User: The target is a bacterial BrnT family toxin: MIIDYDPNKSARNEQERGLPFTAAECFDWDGAVFSEDTRNDYPERRFIGLGKIGERVHVVCFTPITDGIRVISLRKANAREVRSYENATHE

The starting nanobody, numbered sequentially along its chain, is: QVQLQESGGGLVQAGGSLRLSCTTSGFNFDFLTLSWFRQAPGEEREFVGAIKLRSGSTDYADSVKGRFTISRDNAKNTFYLQMNSLKTEDTAVYYCAASFGNPLRASDPNAFHYWGQGTQVTVSS

The predicted pose of the binder on its target:
């Protein structure tokens, strides 16, 4: 799977959050929970994933491309989002 | 663009068998759940069964367990619904669908991001 991104956004995210977008390579894509971001009329469909990198839940925003994805944002999940992930993946 | 296309629907007598196909294209990643849903006239869409692309694990609605089997041919980018011991209540439009990762609720059509156009299955007595 190809992980594409804007290098300037990735560098800023690394500086501000300690998370280069290459960290999405370690995201648990198969175990994550996804929803479509319909809050705006985007030119391409955007999806939001809640999933683990290591032991910590993260939020990835991405759009599908032919051979993989393009990462738009990556951050740690807040407490509400962690709880949502845990409820969706436990029962 | 992610695209799904169903085929193989038709008319079959009760007790018979039918195999539906869903051809997938426009993506090359394995964190998908591929699913079959069906809809009879006047009814809501009903979950039939799913396969996780990466693990190959399957899940089925109780109404079809033991009668229906989902399988996949990776070389043809196609997944299948084998329907055996068909009953008149299996008459519906059958849809294939895809979701990333784990759908929040596998029985909820709103958890699925991509849909085919549907293929009609009619089971006569």
């Amino acid at each position: 799977m190809i992980i594409d991104y804007d290098p300037n956004k990735s560098a800023r995210n690394e500086q501000e959050r300690g998370l280069p977008f290459t960290a999405a390579e370690c995201f648990d894509w198969d175990g994550a929970v996804f929803s479509e971001d319909t809050r705006n009329d985007y030119p391409e469909r955007r999806f939001i994933g809640l999933g683990k990198i290591g032991e910590r839940v993260h939020v990835v925003c991405f759009t599908p491309i032919t051979d993989g994805i393009r990462v738009i944002s990556l951050r740690k999940a807040n407490a509400r989002e962690v709880r949502s992930y845990e409820n969706a993946t436990h029962e | 663009q992610v695209q799904l296309q169903e085929s193989g629907g038709g008319l079959v007598q009760a007790g018979g068998s039918l195999r539906l196909s869903c051809t997938t294209s426009g993506f090359n990643f394995d964190f998908l759940t591929l699913s079959w849903f069906r809809q009879a006239p006047g009814e809501e869409r009903e979950f039939v069964g799913a396969i996780k692309l990466r693990s190959g694990s399957t899940d089925y609605a109780d109404s079809v367990k033991g009668r229906f089997t989902i399988s996949r041919d990776n070389a043809k980018n196609t997944f299948y619904l084998q329907m055996n011991s068909l009953k008149t209540e299996d008459t519906a439009v059958y849809y294939c669908a895809a979701s990333f990762g784990n759908p929040l609720r596998a029985s909820d059509p709103n958890a699925f991001h991509y849909w085919g156009q549907g293929t009609q299955v009619t089971v006569s007595s």

Expert: All structures and changes in binding here are computational predictions, unconfirmed by measurement.

User: What does H113F, in the binder's CDR3, do?

Expert: H113F is predicted to boost binding. H113 rests against target S35 and F47, with a backbone hydrogen bond to R45. F113 keeps these contacts and also reaches target F34 and E36, so a nonpolar ring probably suits this aromatic patch better than histidine. Elsewhere, binder N28 gains a hydrogen bond to target D67, and binder K52 to the backbone of target D30. This mutant becomes the running best.

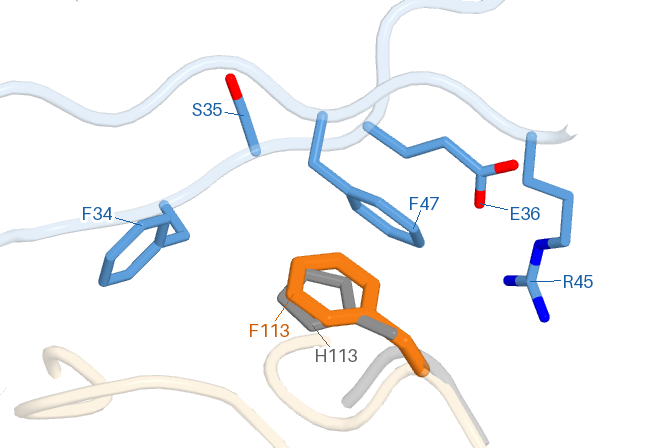
H113F, with the old side chain in gray, the new one in orange, and target F34, S35, E36, R45 and F47 in blue. These views use one predicted model apiece and draw its polar contacts as dashes; the discussion ignores those that don't recur across predictions.

User: What about adding F29S in CDR1, with N102S and P103N in CDR3?

Expert: Together they are predicted to be beneficial, and they carry forward. The binder shifts position, and S29 only grazes target M1, whereas F29 lay against M1 and G68. N102 touched target G31 and paired backbones with A32; S102 instead hydrogen-bonds to target D30, both between backbones and through a side chain. N103 bonds to the backbone of target G31, where proline had no stable contact. The new polar contacts may outweigh the losses, which include binder F31 leaving target F34 and F62, but no mutation can be credited alone.

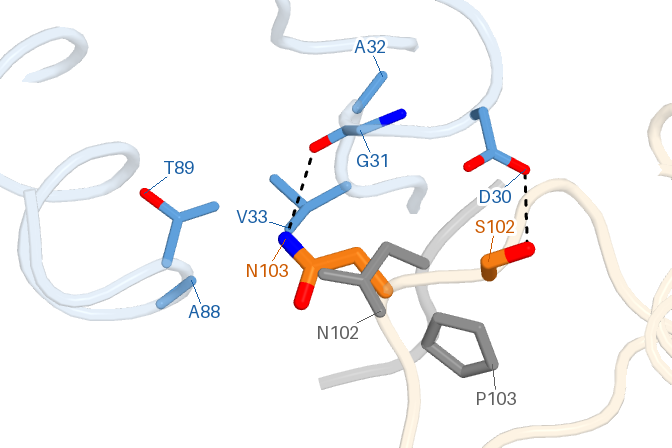
N102S and P103N beside target D30, G31, A32 and T89.

User: How does F113E fare?

Expert: It is expected to reduce affinity sharply. The ring that covered target F34, S35, E36 and F47 is gone, and the mutant cannot be placed reliably on the target. Burying a charge against target phenylalanines is a likely cost. F113 stays.

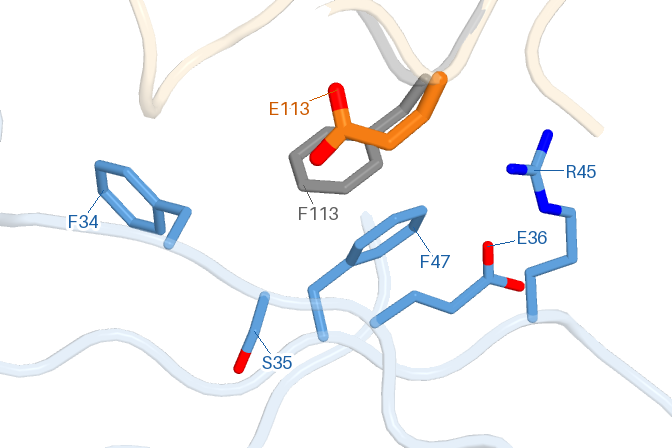
F113E laid onto the earlier pose, near target F34, E36, R45 and F47.

User: And F31W in CDR1?

Expert: F31W is expected to enhance affinity. In the running best, F31 contacts only target M1 and W29. W31 retains them and extends to target D30, F34, F62 and I69. The larger indole appears to fill a mostly hydrophobic surface that phenylalanine leaves partly uncovered in this pose. W31 joins the running best.

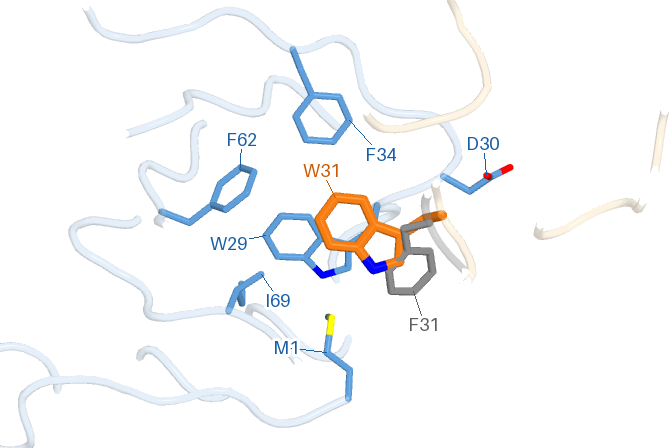
F31W among target M1, W29, D30, F34, F62 and I69.

User: What happens with F113T?

Expert: This mutation is predicted to be strongly deleterious, so it is dropped. F113 spans target F34 and F47, whereas the threonine mutant has no dependable bound arrangement. Threonine is uncharged, which suggests that losing the broad nonpolar ring is costly even without adding a charge.

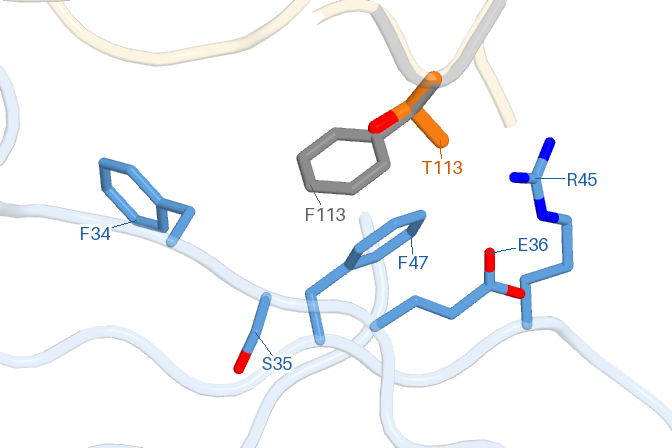
F113T superimposed on the earlier pose, with target F34, S35, E36 and F47.

User: Suppose W31F, S102N and N103P restore those starting residues?

Expert: The reversion is predicted to diminish binding greatly. Of the target patch under W31, F31 retains only M1. N102 still bonds to the backbone of target D30 but loses serine's backbone pairing, and P103 gives up target G31 and T89. Binder L104 gains target V33 and A88, apparently without compensating. The result agrees with the earlier preference for W31, though each mutation's share is unknown. The running best stands.

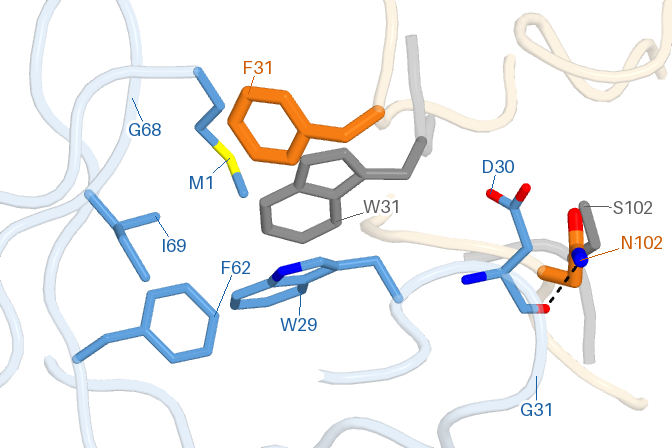
W31F and S102N near target M1, W29, D30, G31, F62 and I69.

User: What do G26D, N28R and D30P do in the binder's CDR1?

Expert: They are expected to reduce affinity substantially and are not kept. R28 lies against target D67 but lacks N28's backbone hydrogen bond to target T66. Position 26 remains marginal, and P30 loses the faint contact that binder D30 made with target D30. Binder V2 and F27 also leave target P64, and W31 leaves target F34, suggesting that the whole loop is disturbed.

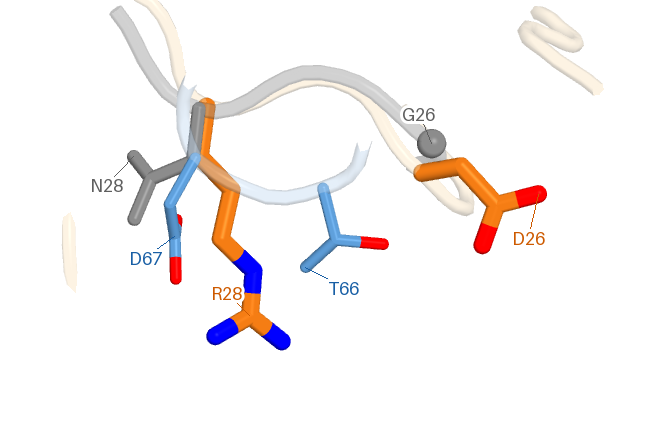
N28R and G26D beside target T66 and D67.

User: What about R54Y in CDR2?

Expert: R54Y is predicted to be deleterious, so R54 remains. Both side chains rest against target D30, and binder N103 even gains packing with target G31, so the contacts do not explain the result. Arginine's positive charge may simply suit the nearby aspartate better than a neutral ring does.

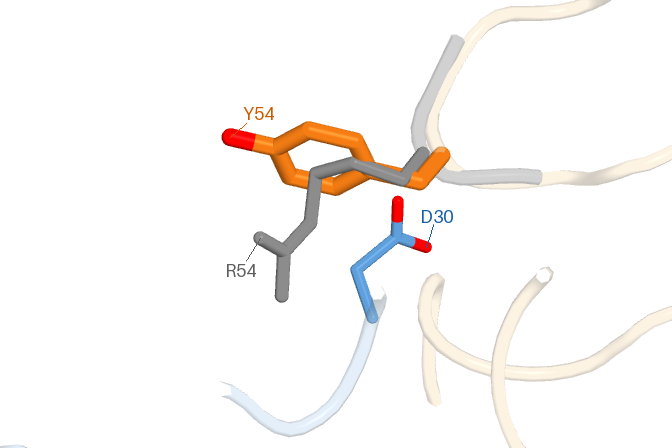
R54Y next to target D30.

User: How does N28L in CDR1 compare?

Expert: It is predicted to diminish binding markedly. L28 touches target M1 and D67, but the backbone hydrogen bond to target T66 disappears. Binder F27 also loses target P64, and W31 loses target F34 and F62. Leucine has the same backbone groups, so asparagine probably supports a loop shape that positions both that bond and the neighboring rings. N28 is retained.

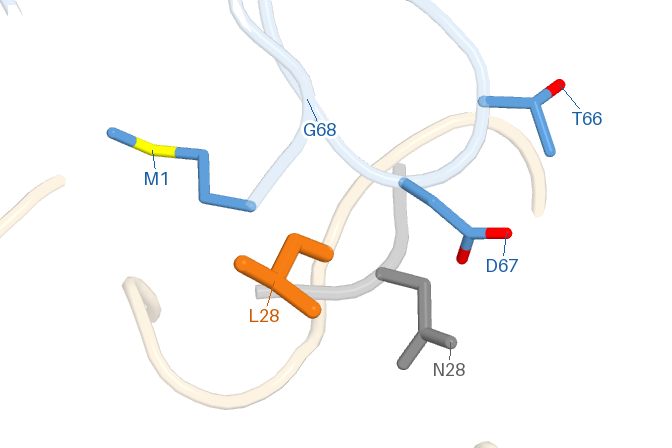
N28L with target M1, T66, D67 and G68.

User: And W31L, S102Y and F113M together?

Expert: This combination is predicted to be highly deleterious and is set aside. The binder moves, and L31 reaches only target M1 and W29. Y102 pairs backbones with target D30 and A32 and touches G31 and T89, but lacks serine's additional bond to D30. M113 keeps target F34, R45 and F47 while trading S35 and E36 for F62. Binder N28 also loses its bond to target T66. Reduced coverage at position 31 plausibly contributes, but the effects cannot be separated.

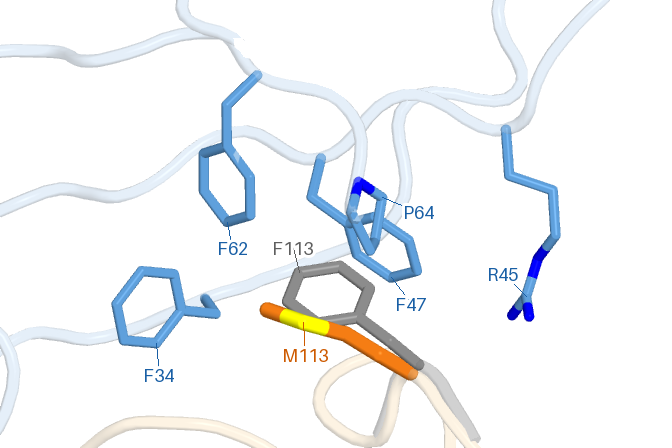
F113M with the old binder laid onto the new pose, near target F34, R45, F47 and F62.

User: What does S102Y do alone?

Expert: On its own, it is expected to reduce affinity greatly. Y102 keeps the backbone pairing with target D30 but replaces serine's additional hydrogen bond with simple packing. Binder W31 loses contact with that aspartate, while binder R54 gains a salt bridge to it. A small hydroxyl-bearing side chain seems to fit here better than a bulky one, and S102 stays.

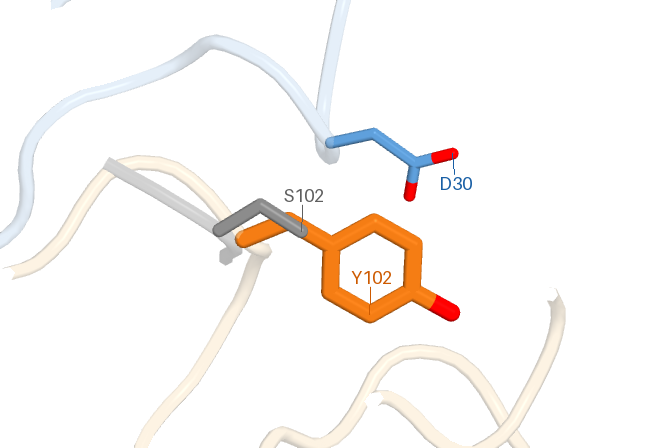
S102Y beside target D30.

User: What about F27Q in CDR1, with F100L and G101Y in CDR3?

Expert: These are predicted to diminish binding severely, and none is kept. No trustworthy complex emerges. In the running best, F27 contacts target P64, F100 lies against target F34, F47, F62 and P64, and G101 skims target W29, D30 and F34. Lost aromatic packing, crowding where glycine sat, or both could be responsible.

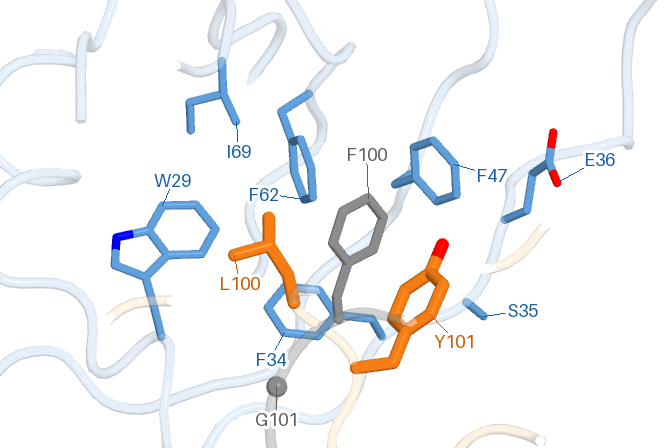
F100L and G101Y with target W29, F34, F47 and F62.

User: How does F113D turn out?

Expert: F113D is predicted to be very deleterious, leaving the running best unchanged. As with glutamate and threonine, the binder has no reliable placement. Aspartate is short and charged, so it probably cannot replace the ring against target F34 and F47, and it may be repelled by target E36.

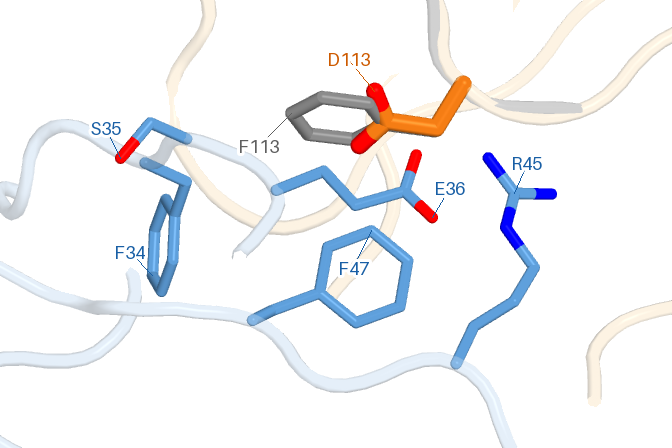
F113D overlaid on the earlier pose, beside target F34, E36, R45 and F47.

User: And S102K?

Expert: Lysine here is expected to reduce affinity steeply and is rejected. K102 loses serine's hydrogen bonds with target D30, instead touching target G31 and pairing backbones with A32. Farther away, binder V2, N28 and W31 lose target P64, T66 and I69, respectively. Like tyrosine, lysine may be too large to preserve serine's bonding geometry.

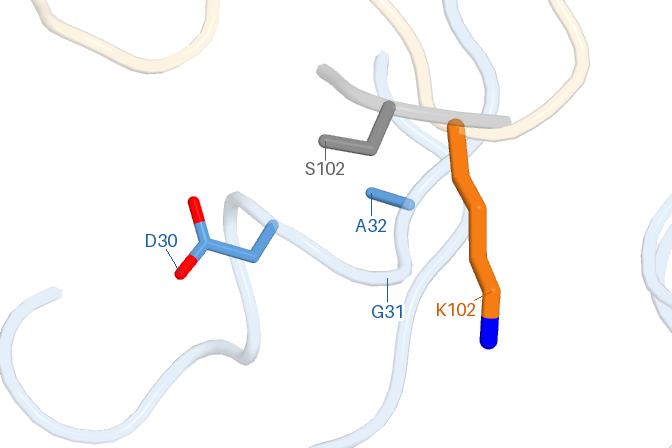
S102K near target D30, G31 and A32.

User: What comes of N28V, N103K and F113V?

Expert: The mutant is predicted to be strongly deleterious and is discarded. Its bound position is too uncertain to describe. It replaces binder residues that bond to target T66 and G31, along with the ring over target F34 and F47. Valine is hydrophobic but may be too short at 113, although this mutant does not isolate that effect.

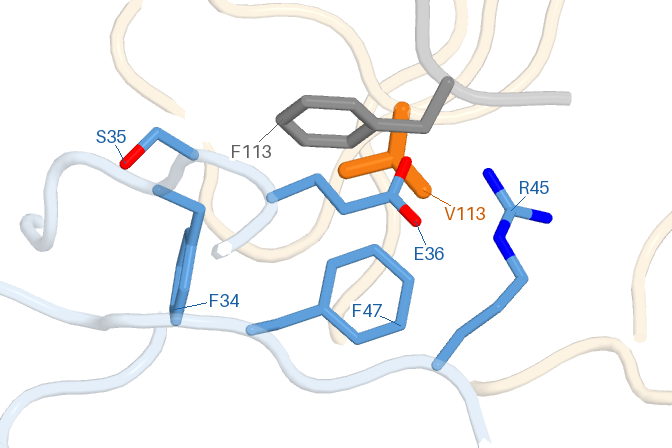
F113V with target F34, S35, E36, R45 and F47.

User: What about R54K, N103P and F113H?

Expert: Together they are predicted to diminish binding considerably, so the running best holds. K54 only brushes target D30, where arginine packed, and P103 loses target G31 and T89. H113 keeps target R45 and F47 but gives up F34, S35 and E36. Binder W31 also leaves target F34 and F62. New hydrogen bonds from binder G26 to target T66 and binder S102 to target D30 apparently cannot offset the thinner packing.

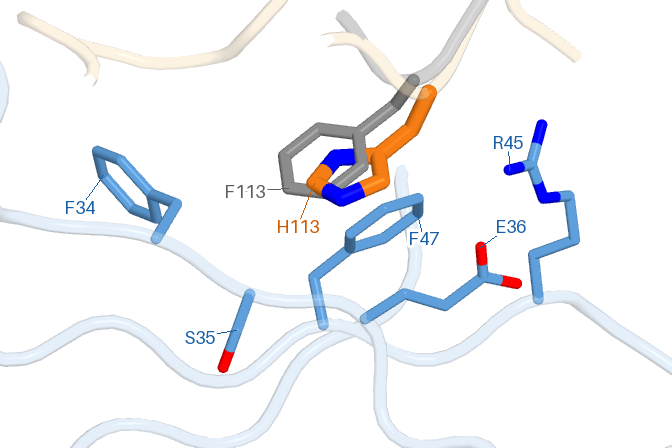
F113H beside target F34, S35, E36, R45 and F47.

User: How do G26D, F100G and N103Q fare?

Expert: They are expected to reduce affinity by a wide margin and are not adopted. Without F100's ring, contact with target F34, F47, F62 and P64 dwindles to a slight touch on F34. Q103 does not maintain asparagine's contacts with target G31 and T89, and D26 stays peripheral. The binder shifts, and its N28 loses the bond to target T66. A gap in the hydrophobic center is a plausible contributor.

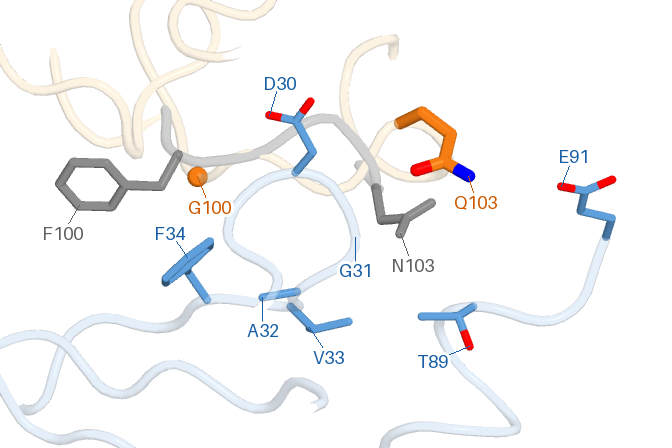
N103Q and F100G near target G31, A32, F34 and T89.

User: And R54Y, F100W and S102K?

Expert: This set is predicted to be severely deleterious and is not carried forward. No credible arrangement replaces the contacts of R54 and S102 with target D30, or of F100 with the target's aromatic patch. R54Y and S102K are each unfavorable alone, so the effect of tryptophan at 100 remains unknown.

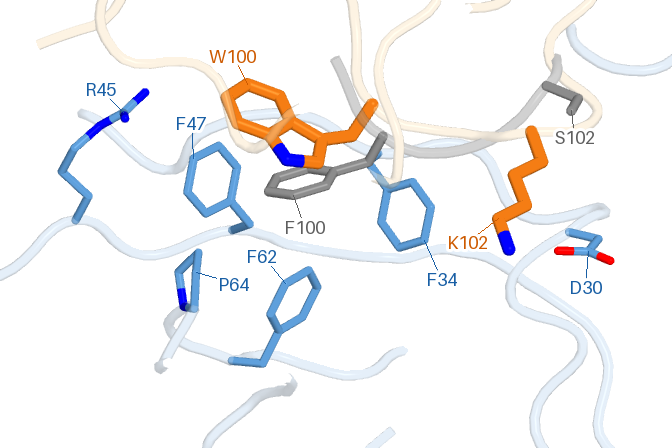
F100W and S102K with target D30, F34, F47, F62 and P64.

User: Which design is best overall?

Expert: The design carrying F29S, F31W, N102S, P103N and H113F is predicted to bind far better than the start, with a confidently modelled interface. Its sequence is: QVQLQESGGGLVQAGGSLRLSCTTSGFNSDWLTLSWFRQAPGEEREFVGAIKLRSGSTDYADSVKGRFTISRDNAKNTFYLQMNSLKTEDTAVYYCAASFGSNLRASDPNAFFYWGQGTQVTVSS

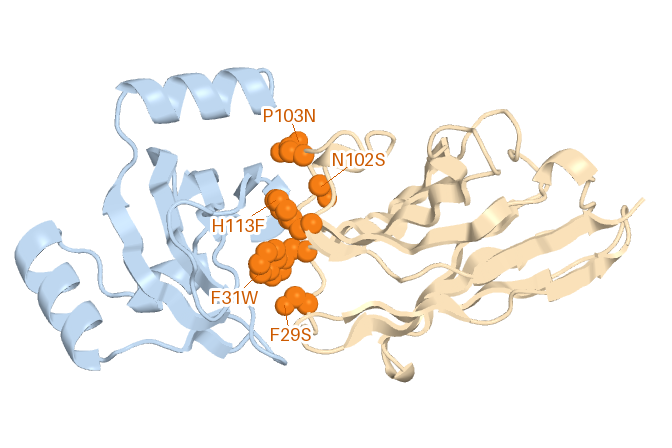
The whole final complex, with the target in pale blue, the binder in pale orange and side chains that differ from the start as orange spheres.

User: What does this target want from a binder?

Expert: The predictions favor aromatic side chains over the target's hydrophobic surface. Binder W31 covers target M1, W29, F34, F62 and I69, while binder F100 and F113 meet at target F34 and F47. Binder Y114 adds contact with target R45 and F47, and binder V2 and F27 rest on target P64. The evidence is clearest for W31 and F113, since F27 and F100 change only in combinations.

Around this core, they favor compact polar residues: binder S102 bonding to target D30, N103 to the backbone of target G31, and N28 pairing backbones with target T66. Arginine is preferred at binder position 54, beside target D30. They disfavor acidic or small residues at 113, smaller side chains at 31, bulky ones at 102, and replacements at 28 that lose the backbone bond.